Redesigning an antibody against ScpB

The binder, an antibody Fv, covers a patch of helices, loops and a little strand on ScpB, a subunit of the SMC-Scp complex from an unclassified Mycobacterium. This surface mixes alanines and prolines with polar and charged side chains.

Target sequence: MTEDLPEELPEIDLGIEIAEAAPMDADELGSVLEALLLVVDTPVTVEALGAATGQPVYRIAAKLQQMAEELAERDSGIDLRQNSEGWRMYTRARYAPYVEKLLLDGARSKLTRAALET

Starting antibody: VH: QVQLVESGGGVVQPGRSLRLSCAASGFTFSSYDMHWVRQAPGKGLEWVALIAGYGFNRYYSDSVKGRFTISRDNSKNTLYLQLKSLRPDDTAVYYCVGEIYYTLNGYNDHWGQGTLVTVSS VL: DIQMTQSPSSLSASIGDRVTITCRASRHIHNFLNWYQHKPGRAPKLLIYEASKLQAGVPSRFSGSGSGTDFTFTISSLQPEDFATYYCQQIFDTPLAFGGGTKVDIK

Backbone model:
């Protein structure tokens, strides 16, 4: 992550200008948020995403809402939601049987391993 | 007590520059995205610019892009607007606005009382 | 850029009247719309955020509805202190934009 050569720079009385980072466009913001949401294991606030991206918090909120609606529109297996703790990706409820089966097979693998050791 | 106090307005000739300041108190300035909003005489509200609280990404209305620069100094709780190449249609009351958007508690904002910029010969 | 069309530009009403103001966005903005009250000599005051949510301390006679592109602001029973200019504002995408305003005058 490149922080922060900040967009506000030393005084420019000498005619020297320091280039500011280009504003992140909406498509790039969507990709960045997707990546951040993938790696978090708990809900994340729009404030925290604003801090991580340097973006205005309203822009984060608007983009997340749009992404959630787009995922729902195409029946993605990912259900992007907010709760009291923030935003997080969840599995879409209609696909719960598949997710539950995978998790149950993992639990059976642990039980089988424990049984073999006994 | 939240306060936003703008200063630096005045009468200037077209083509000149001016810097507005907004002193903030009574809230955590660094957590807020800050804006300038203006109102020309007899006109409605016009959004001018914003700067994020973190990372300081900046966005401008098309009417001021390339001429105005928004900046902030979180250590001084101060927002700035540098106005260059001023034109008569930049004449307005300029408001300093702080906004915060919470995941669950929604939206809140604070407004200053404004500072008048008059651009005339 | 998202354009906000607010109507009417002005209206006259009596105390106790129901007042309705509309705002239309040129693109889908979901519920990212604020309503402000602005009185001469004062800073604008946020009344409604997220299209329909009442800001703390704002009287319940104020309400908002709509999503997407069409939004409505209502004062259910106009009070003497409600004579002001009202603005919608989209906060979905930059550049942000206000509607043209609706001046509510005493009849």
């Amino acid at each position: 992550m490149t922080e922060d050569l900040p967009e506000e720079l030393p005084e420019i009385d000498l005619g020297i200008e320091i280039a500011e980072a280009a504003p992140m466009d909406a498509d790039e913001l969507g990709s960045v948020l997707e990546a951040l949401l993938l790696v978090v294991d708990t809900p994340v606030t729009v404030e925290a995403l604003g801090a991580a991206t340097g973006q205005p918090v309203y822009r984060i909120a608007a983009k997340l809402q749009q992404m959630a609606e787009e995922l729902a529109e195409r029946d993605s297996g990912i259900d992007l939601r907010q709760n009291s703790e923030g935003w997080r990706m969840y599995t879409r409820a209609r696909y719960a049987p598949y997710v539950e089966k995978l998790l149950l097979d993992g639990a059976r693998s642990k039980l089988t391993r424990a049984a073999l050791e006994t | 007590q939240v306060q936003l106090v703008e200063s630096g307005g005045g009468v200037v000739q077209p083509g000149r520059s001016l810097r507005l300041s907004c002193a903030a108190s009574g809230f955590t300035f660094s957590s807020y995205d800050m804006h300038w909003v203006r109102q020309a005489p007899g006109k409605g509200l016009e959004w001018v610019a914003l700067i994020a609280g973190y990372g300081f990404n900046r966005y401008y209305s098309d009417s001021v892009k390339g001429r105005f620069t928004i900046s902030r100094d979180n250590s001084k709780n101060t927002l700035y607007l540098q106005l260059k190449s001023l034109r008569p249609d930049d004449t307005a009351v300029y408001y300093c606005v702080g906004e915060i958007y919470y995941t669950l508690n929604g939206y809140n904002d604070h407004w200053g009382q404004g500072t008048l910029v008059t651009v005339s010969s | 850029d998202i354009q906000m069309t607010q109507s009417p530009s002005s209206l006259s009403a009596s105390i106790g009247d129901r007042v309705t103001i509309t705002c239309r966005a040129s693109r889908h903005i979901h519920n990212f719309l604020n309503w402000y009250q602005h009185k001469p000599g004062r800073a604008p005051k946020l009344l409604i955020y997220e299209a329909s949510k009442l800001q703390a301390g704002v009287p319940s006679r104020f309400s908002g509805s709509g999503s997407g592109t069409d939004f409505t602001f209502t004062i259910s029973s106009l009070q003497p202190e409600d004579f002001a200019t009202y603005y919608c504002q989209q906060i979905f995408d930059t550049p942000l934009a206000f509607g043209g305003g609706t001046k509510v005058d005493i009849k």

All structures and binding effects here come from computation rather than measurement. Residues are numbered sequentially along each chain, without an antibody numbering scheme. Each design modifies the working design, the best so far, and is compared with it.

Design 1. Problem: Light-chain F92 rests against target A62 and Q66. What does F92S do? Solution: The modelled interface deteriorates, and the swap is dropped. The serine's position is uncertain, but it is probably too small and polar to cover this helix face as the ring does.

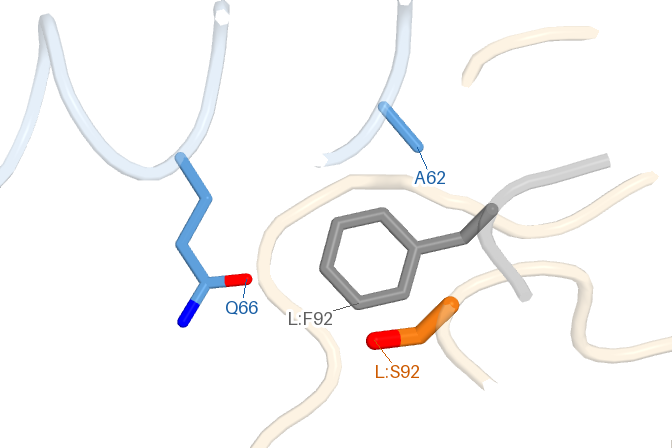
Light-chain F92S near target A62 and Q66, with the old side chain gray, the new one orange and target residues blue. These views use one predicted model apiece and draw its polar contacts as dashes; some don't hold up in repeat predictions, and the text doesn't count them.

Design 2. Problem: Heavy-chain Y59 lies against target P23, P56 and R59 and hydrogen-bonds to Q55 and R59. How does Y59R fare? Solution: It underperforms in silico and is set aside. No reliable pose emerges, but arginine plausibly lacks the ring's fit against the prolines and brings positive charge toward target R59.

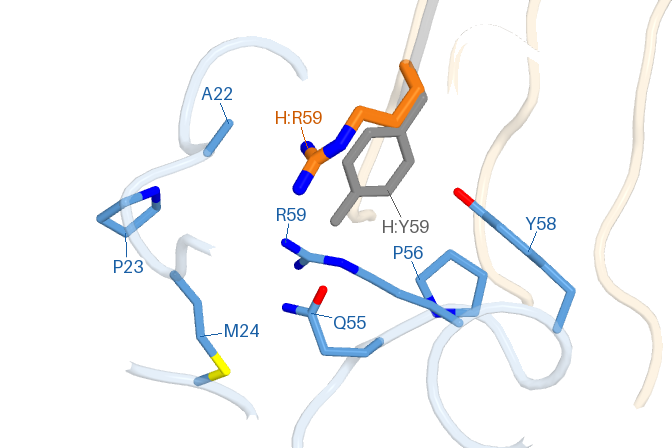
Heavy-chain Y59R with target P23, Q55, P56 and R59.

Design 3. Problem: Heavy-chain N57 touches target G54 and hydrogen-bonds to its backbone. What follows from N57S? Solution: The modelled interface improves, making this the working design. Serine still bonds to G54, adds a backbone-to-backbone bond there and touches target A21. Heavy-chain G55 gains a backbone bond to A21, while heavy-chain F56 and Y54 reach target E20 and V57, respectively. The smaller side chain seems to let the loop settle closer.

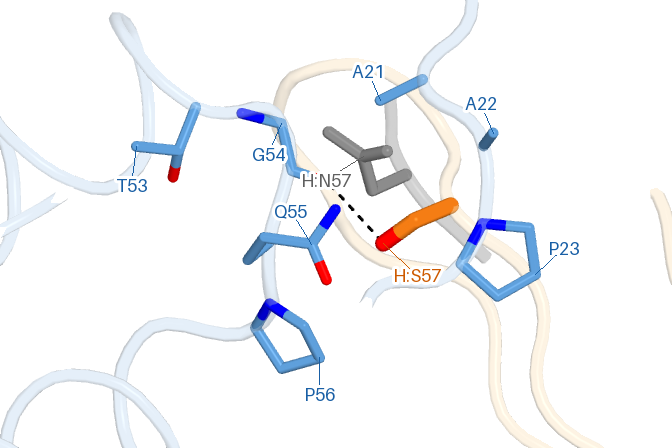
Heavy-chain N57S with target A21 and G54.

Design 4. Problem: Heavy-chain E99 leans on target Y58. What happens with the shorter acid of E99D? Solution: The predicted effect is negative, so glutamate stays. Aspartate apparently cannot reach Y58 and finds no lasting partner. Heavy-chain S57 also loses its backbone-to-backbone bond with target G54.

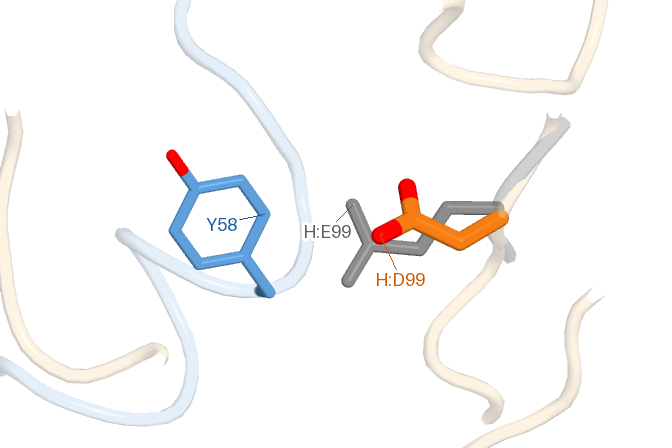
Heavy-chain E99D near target Y58, with the old binder laid onto the new pose.

Design 5. Problem: Light-chain N31 has no lasting contact with the target. What does N31K bring? Solution: The swap is predicted to improve binding and joins the working design. Lysine only grazes target Q65, too little to explain the gain, though its charge may suit this acidic target.

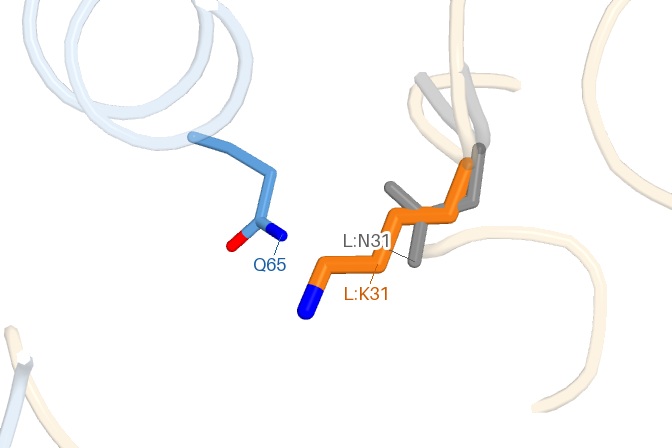
Light-chain N31K with target Q65.

Design 6. Problem: Heavy-chain Y59 now hydrogen-bonds to the backbone of target M24, alongside its earlier contacts. What about Y59L? Solution: The modelled interface deteriorates sharply, and tyrosine stays. The pose is uncertain. Like arginine, leucine lacks the ring and hydroxyl, which suggests that hydrophobicity alone is not enough here.

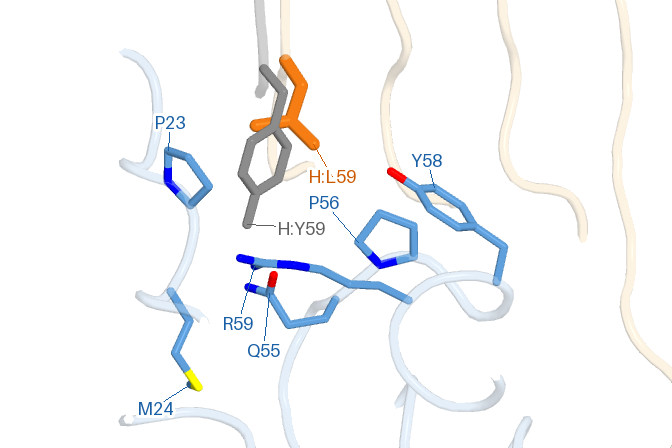
Heavy-chain Y59L with target P23, M24, Q55, P56 and R59.

Design 7. Problem: Light-chain I91 just brushes target Y58 and A62. How does I91M compare? Solution: It outperforms in silico and is carried forward. Methionine settles against Y58, although heavy-chain Y59 no longer lies against target R59. A flexible, unbranched side chain probably reaches the target's ring more easily.

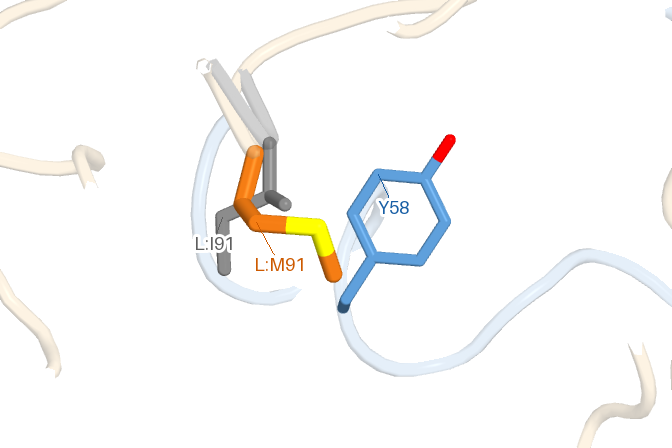
Light-chain I91M with target Y58.

Design 8. Problem: Light-chain Q55 makes no stable target contact. What is the effect of Q55H? Solution: The predicted effect is roughly neutral, and the working design stands. Histidine also finds no partner, presumably because the position is too far from the target.

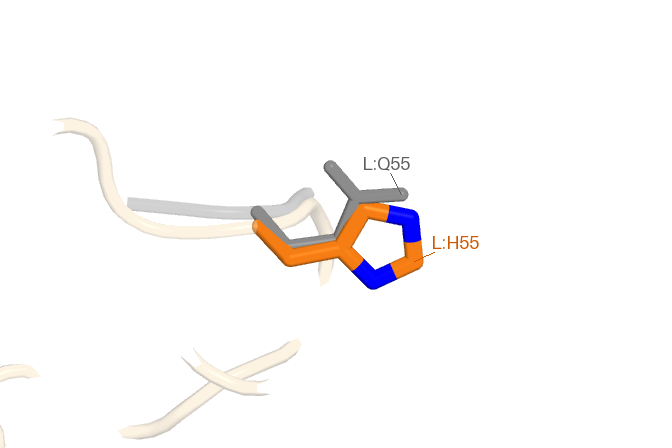
Light-chain Q55H, with no target residue close enough to draw.

Design 9. Problem: Heavy-chain D33 touches target P56 and hydrogen-bonds to the backbone of V57, while light-chain D93 forms a salt bridge with target R59. What comes of heavy-chain D33N + light-chain D93S? Solution: The pair is predicted to impair binding severely and is discarded. Neither residue can be placed reliably. Serine cannot form the salt bridge, and asparagine may accept the backbone bond less well, but their shares cannot be separated.

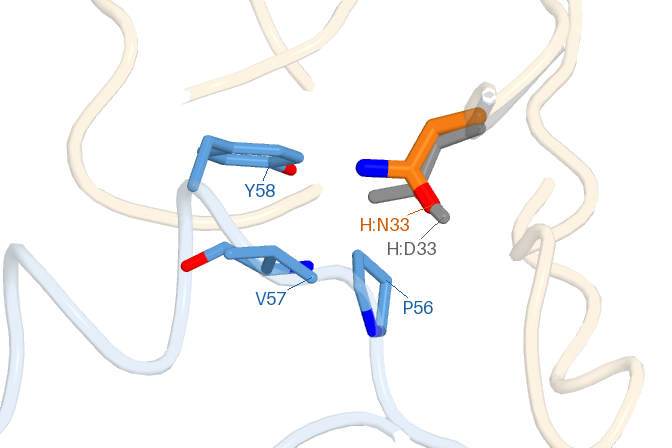
Heavy-chain D33N near target P56, V57 and Y58, with the variant laid onto the earlier design's pose.

Design 10. Problem: Heavy-chain G55 bonds backbone to backbone with target A21. What does G55D change? Solution: The predicted effect is strongly negative, so glycine remains. With no dependable pose, the cause is unclear: a side chain may crowd this close approach or disfavor the loop's shape.

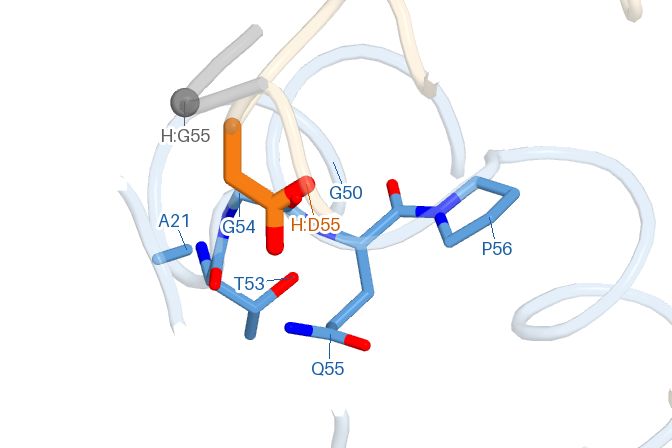
Heavy-chain G55D near target A21 and G54, with the variant laid onto the earlier design's pose.

Design 11. Problem: Light-chain F32 covers target A61, A62 and Q65. How does F32M do? Solution: This design underperforms in silico and is left behind. Methionine touches the same residues, but the pose shifts and heavy-chain S57 loses its backbone-to-backbone bond with target G54. The rigid ring may help hold the antibody in register.

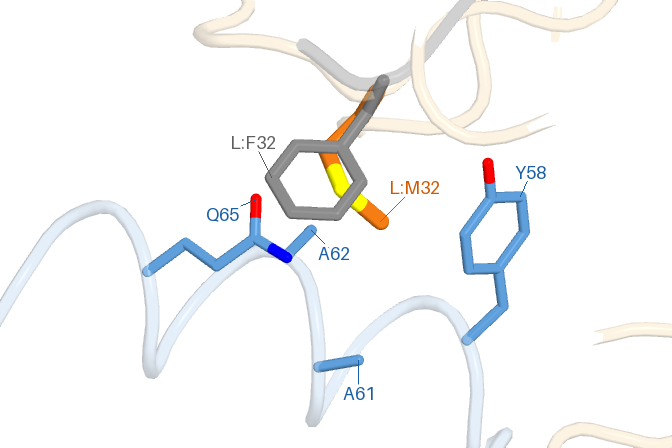
Light-chain F32M with target A61, A62 and Q65.

Design 12. Problem: Heavy-chain Y102 touches target E47, and light-chain H30 touches target Q66 and E69, hydrogen-bonding to the latter. Where does heavy-chain Y102N + light-chain H30L lead? Solution: The modelled interface improves, and both swaps enter the working design. Asparagine still meets E47. Leucine gives up the hydrogen bond but spans Q65, Q66 and E69, perhaps fitting against their carbon stems. Neither swap can be credited alone.

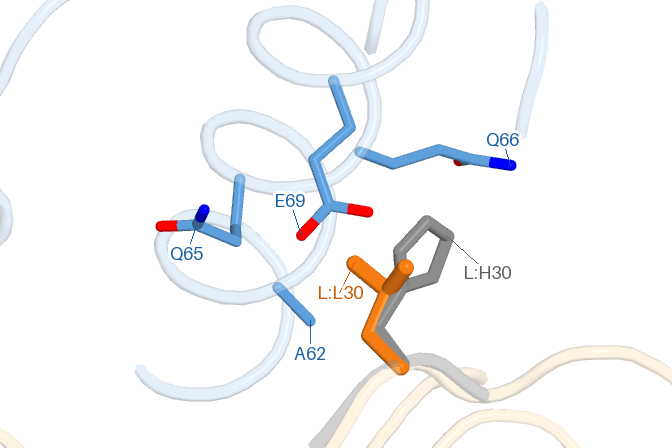
Light-chain H30L with target Q65, Q66 and E69.

Design 13. Problem: Light-chain M91 rests on target Y58, and light-chain D93 pairs with target R59. What results from M91F + D93L? Solution: The pair underperforms badly in silico and is rejected. The pose is unreliable, and phenylalanine may crowd Y58. Both designs that remove D93 suffer large predicted losses, which hints that its salt bridge matters, though each carries a second swap.

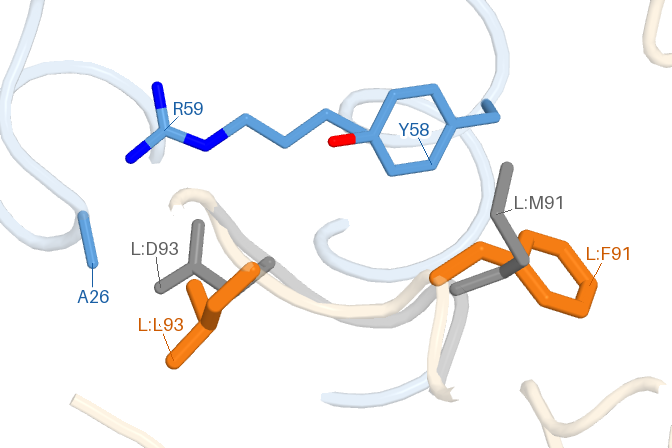
Light-chain M91F + D93L near target A26, Y58 and R59, with the variant laid onto the earlier design's pose.

Design 14. Problem: Heavy-chain Y59 touches target P23 and P56 and bonds to M24, Q55 and R59, while heavy-chain N102 touches target E47. What does Y59R + N102K give? Solution: The predicted effect is heavily negative, and neither swap is kept. Lysine still touches E47, but the arginine sits near target R59, where like charges should repel. Heavy-chain contacts with target E20, A21 and Q55 are lost too. Y59R is the likelier cause, given design 2, although N102K is never tested alone.

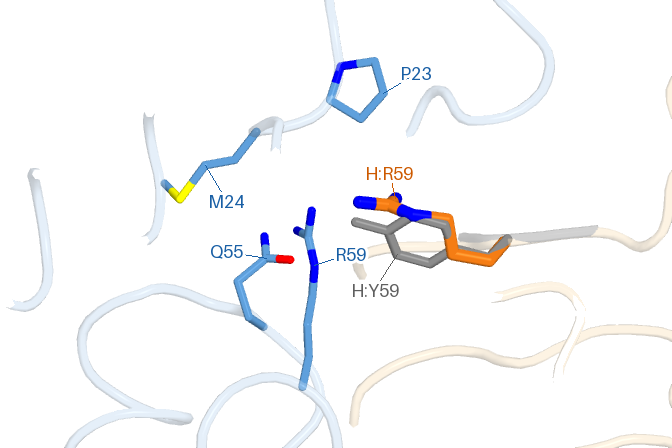
Heavy-chain Y59R with target P23, M24, Q55 and R59, the old binder laid onto the new pose.

Design 15. Problem: Heavy-chain A52 sits against target Q55 and P56. What happens with A52M? Solution: The modelled interface deteriorates greatly, so alanine stays. Methionine additionally reaches target G50 and G54, but the pose shifts, and heavy-chain D33, L50 and G55 lose contacts with target P56, Y58 and A21, respectively. The larger side chain probably acts as a wedge.

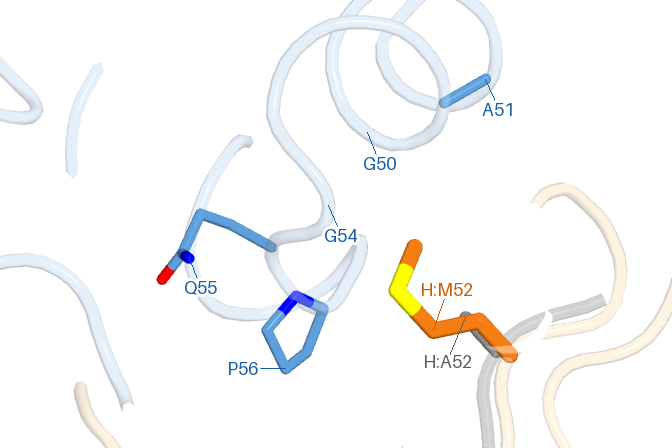
Heavy-chain A52M with target G50, G54, Q55 and P56, the old binder laid onto the new pose.

Design 16. Problem: Heavy-chain L104 touches target S84. How does L104Y fare? Solution: It performs about equally in silico and is not adopted. Tyrosine makes no lasting target contact, suggesting that the contact with S84 contributes little.

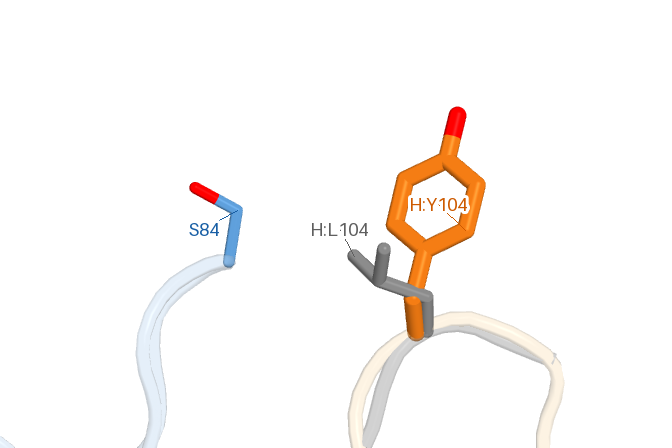
Heavy-chain L104Y with target S84.

Design 17. Problem: Heavy-chain T103 touches target T45 and hydrogen-bonds to E47 and the backbone of V46, while light-chain F92 covers target A62 and Q66. What about heavy-chain T103R + light-chain F92W? Solution: The pair is predicted to impair binding and is dropped. Arginine trades threonine's bonds for one to the backbone of target S84, tryptophan keeps only Q66, and heavy-chain N102 and L104 lose their target contacts. Either larger side chain could be responsible.

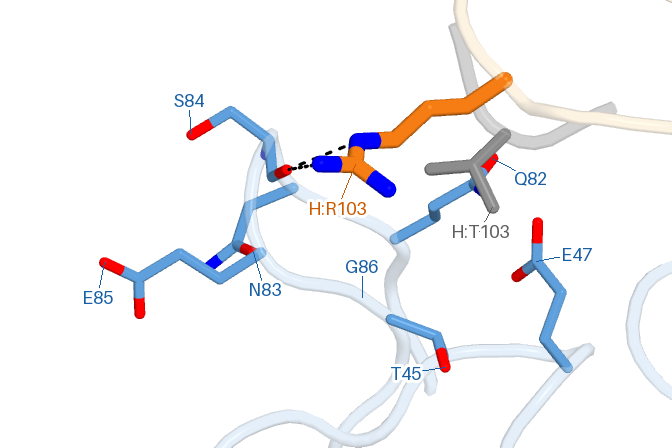
Heavy-chain T103R with target T45, E47 and S84.

The best overall is design 12, carrying heavy-chain N57S + Y102N and light-chain H30L + N31K + I91M. It far outperforms the starting antibody in silico, and its interface is modelled with confidence.

Final antibody: VH: QVQLVESGGGVVQPGRSLRLSCAASGFTFSSYDMHWVRQAPGKGLEWVALIAGYGFSRYYSDSVKGRFTISRDNSKNTLYLQLKSLRPDDTAVYYCVGEIYNTLNGYNDHWGQGTLVTVSS VL: DIQMTQSPSSLSASIGDRVTITCRASRHILKFLNWYQHKPGRAPKLLIYEASKLQAGVPSRFSGSGSGTDFTFTISSLQPEDFATYYCQQMFDTPLAFGGGTKVDIK

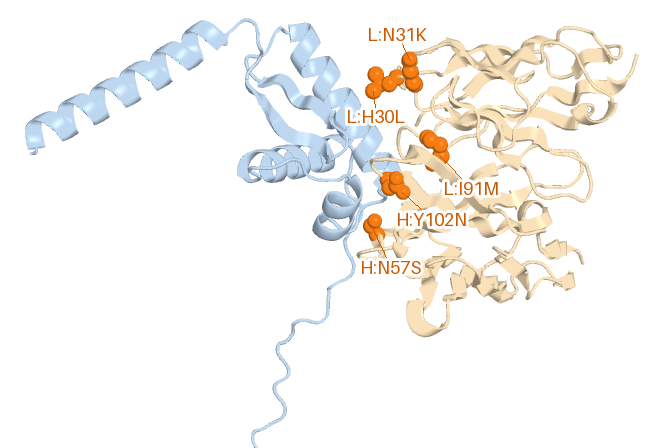
The final complex, with the target pale blue, the binder pale orange and side chains that differ from the start shown as orange spheres.

What does this target want from a binder? Around target A21 and G54 to P56, the predictions favor small residues that allow a close approach: heavy-chain A52, G55 and S57. Beside them, heavy-chain Y59 supplies a ring for the target's prolines and hydrogen bonds to nearby groups. Target Y58 suits side chains with reach, light-chain M91 and heavy-chain E99. The helix face from target A62 to E69 favors phenylalanine at light-chain 32 and 92, with lysine at 31 and possibly leucine at 30.

On evidence from paired swaps only, the predictions also favor keeping heavy-chain D33 at the backbone of target V57, light-chain D93 opposite target R59, and heavy-chain T103 at target V46 and E47. They disfavor bulk at heavy-chain 52, aspartate in place of heavy-chain G55, positive charge facing target R59, and giving up the rings of heavy-chain Y59 or light-chain F32 and F92.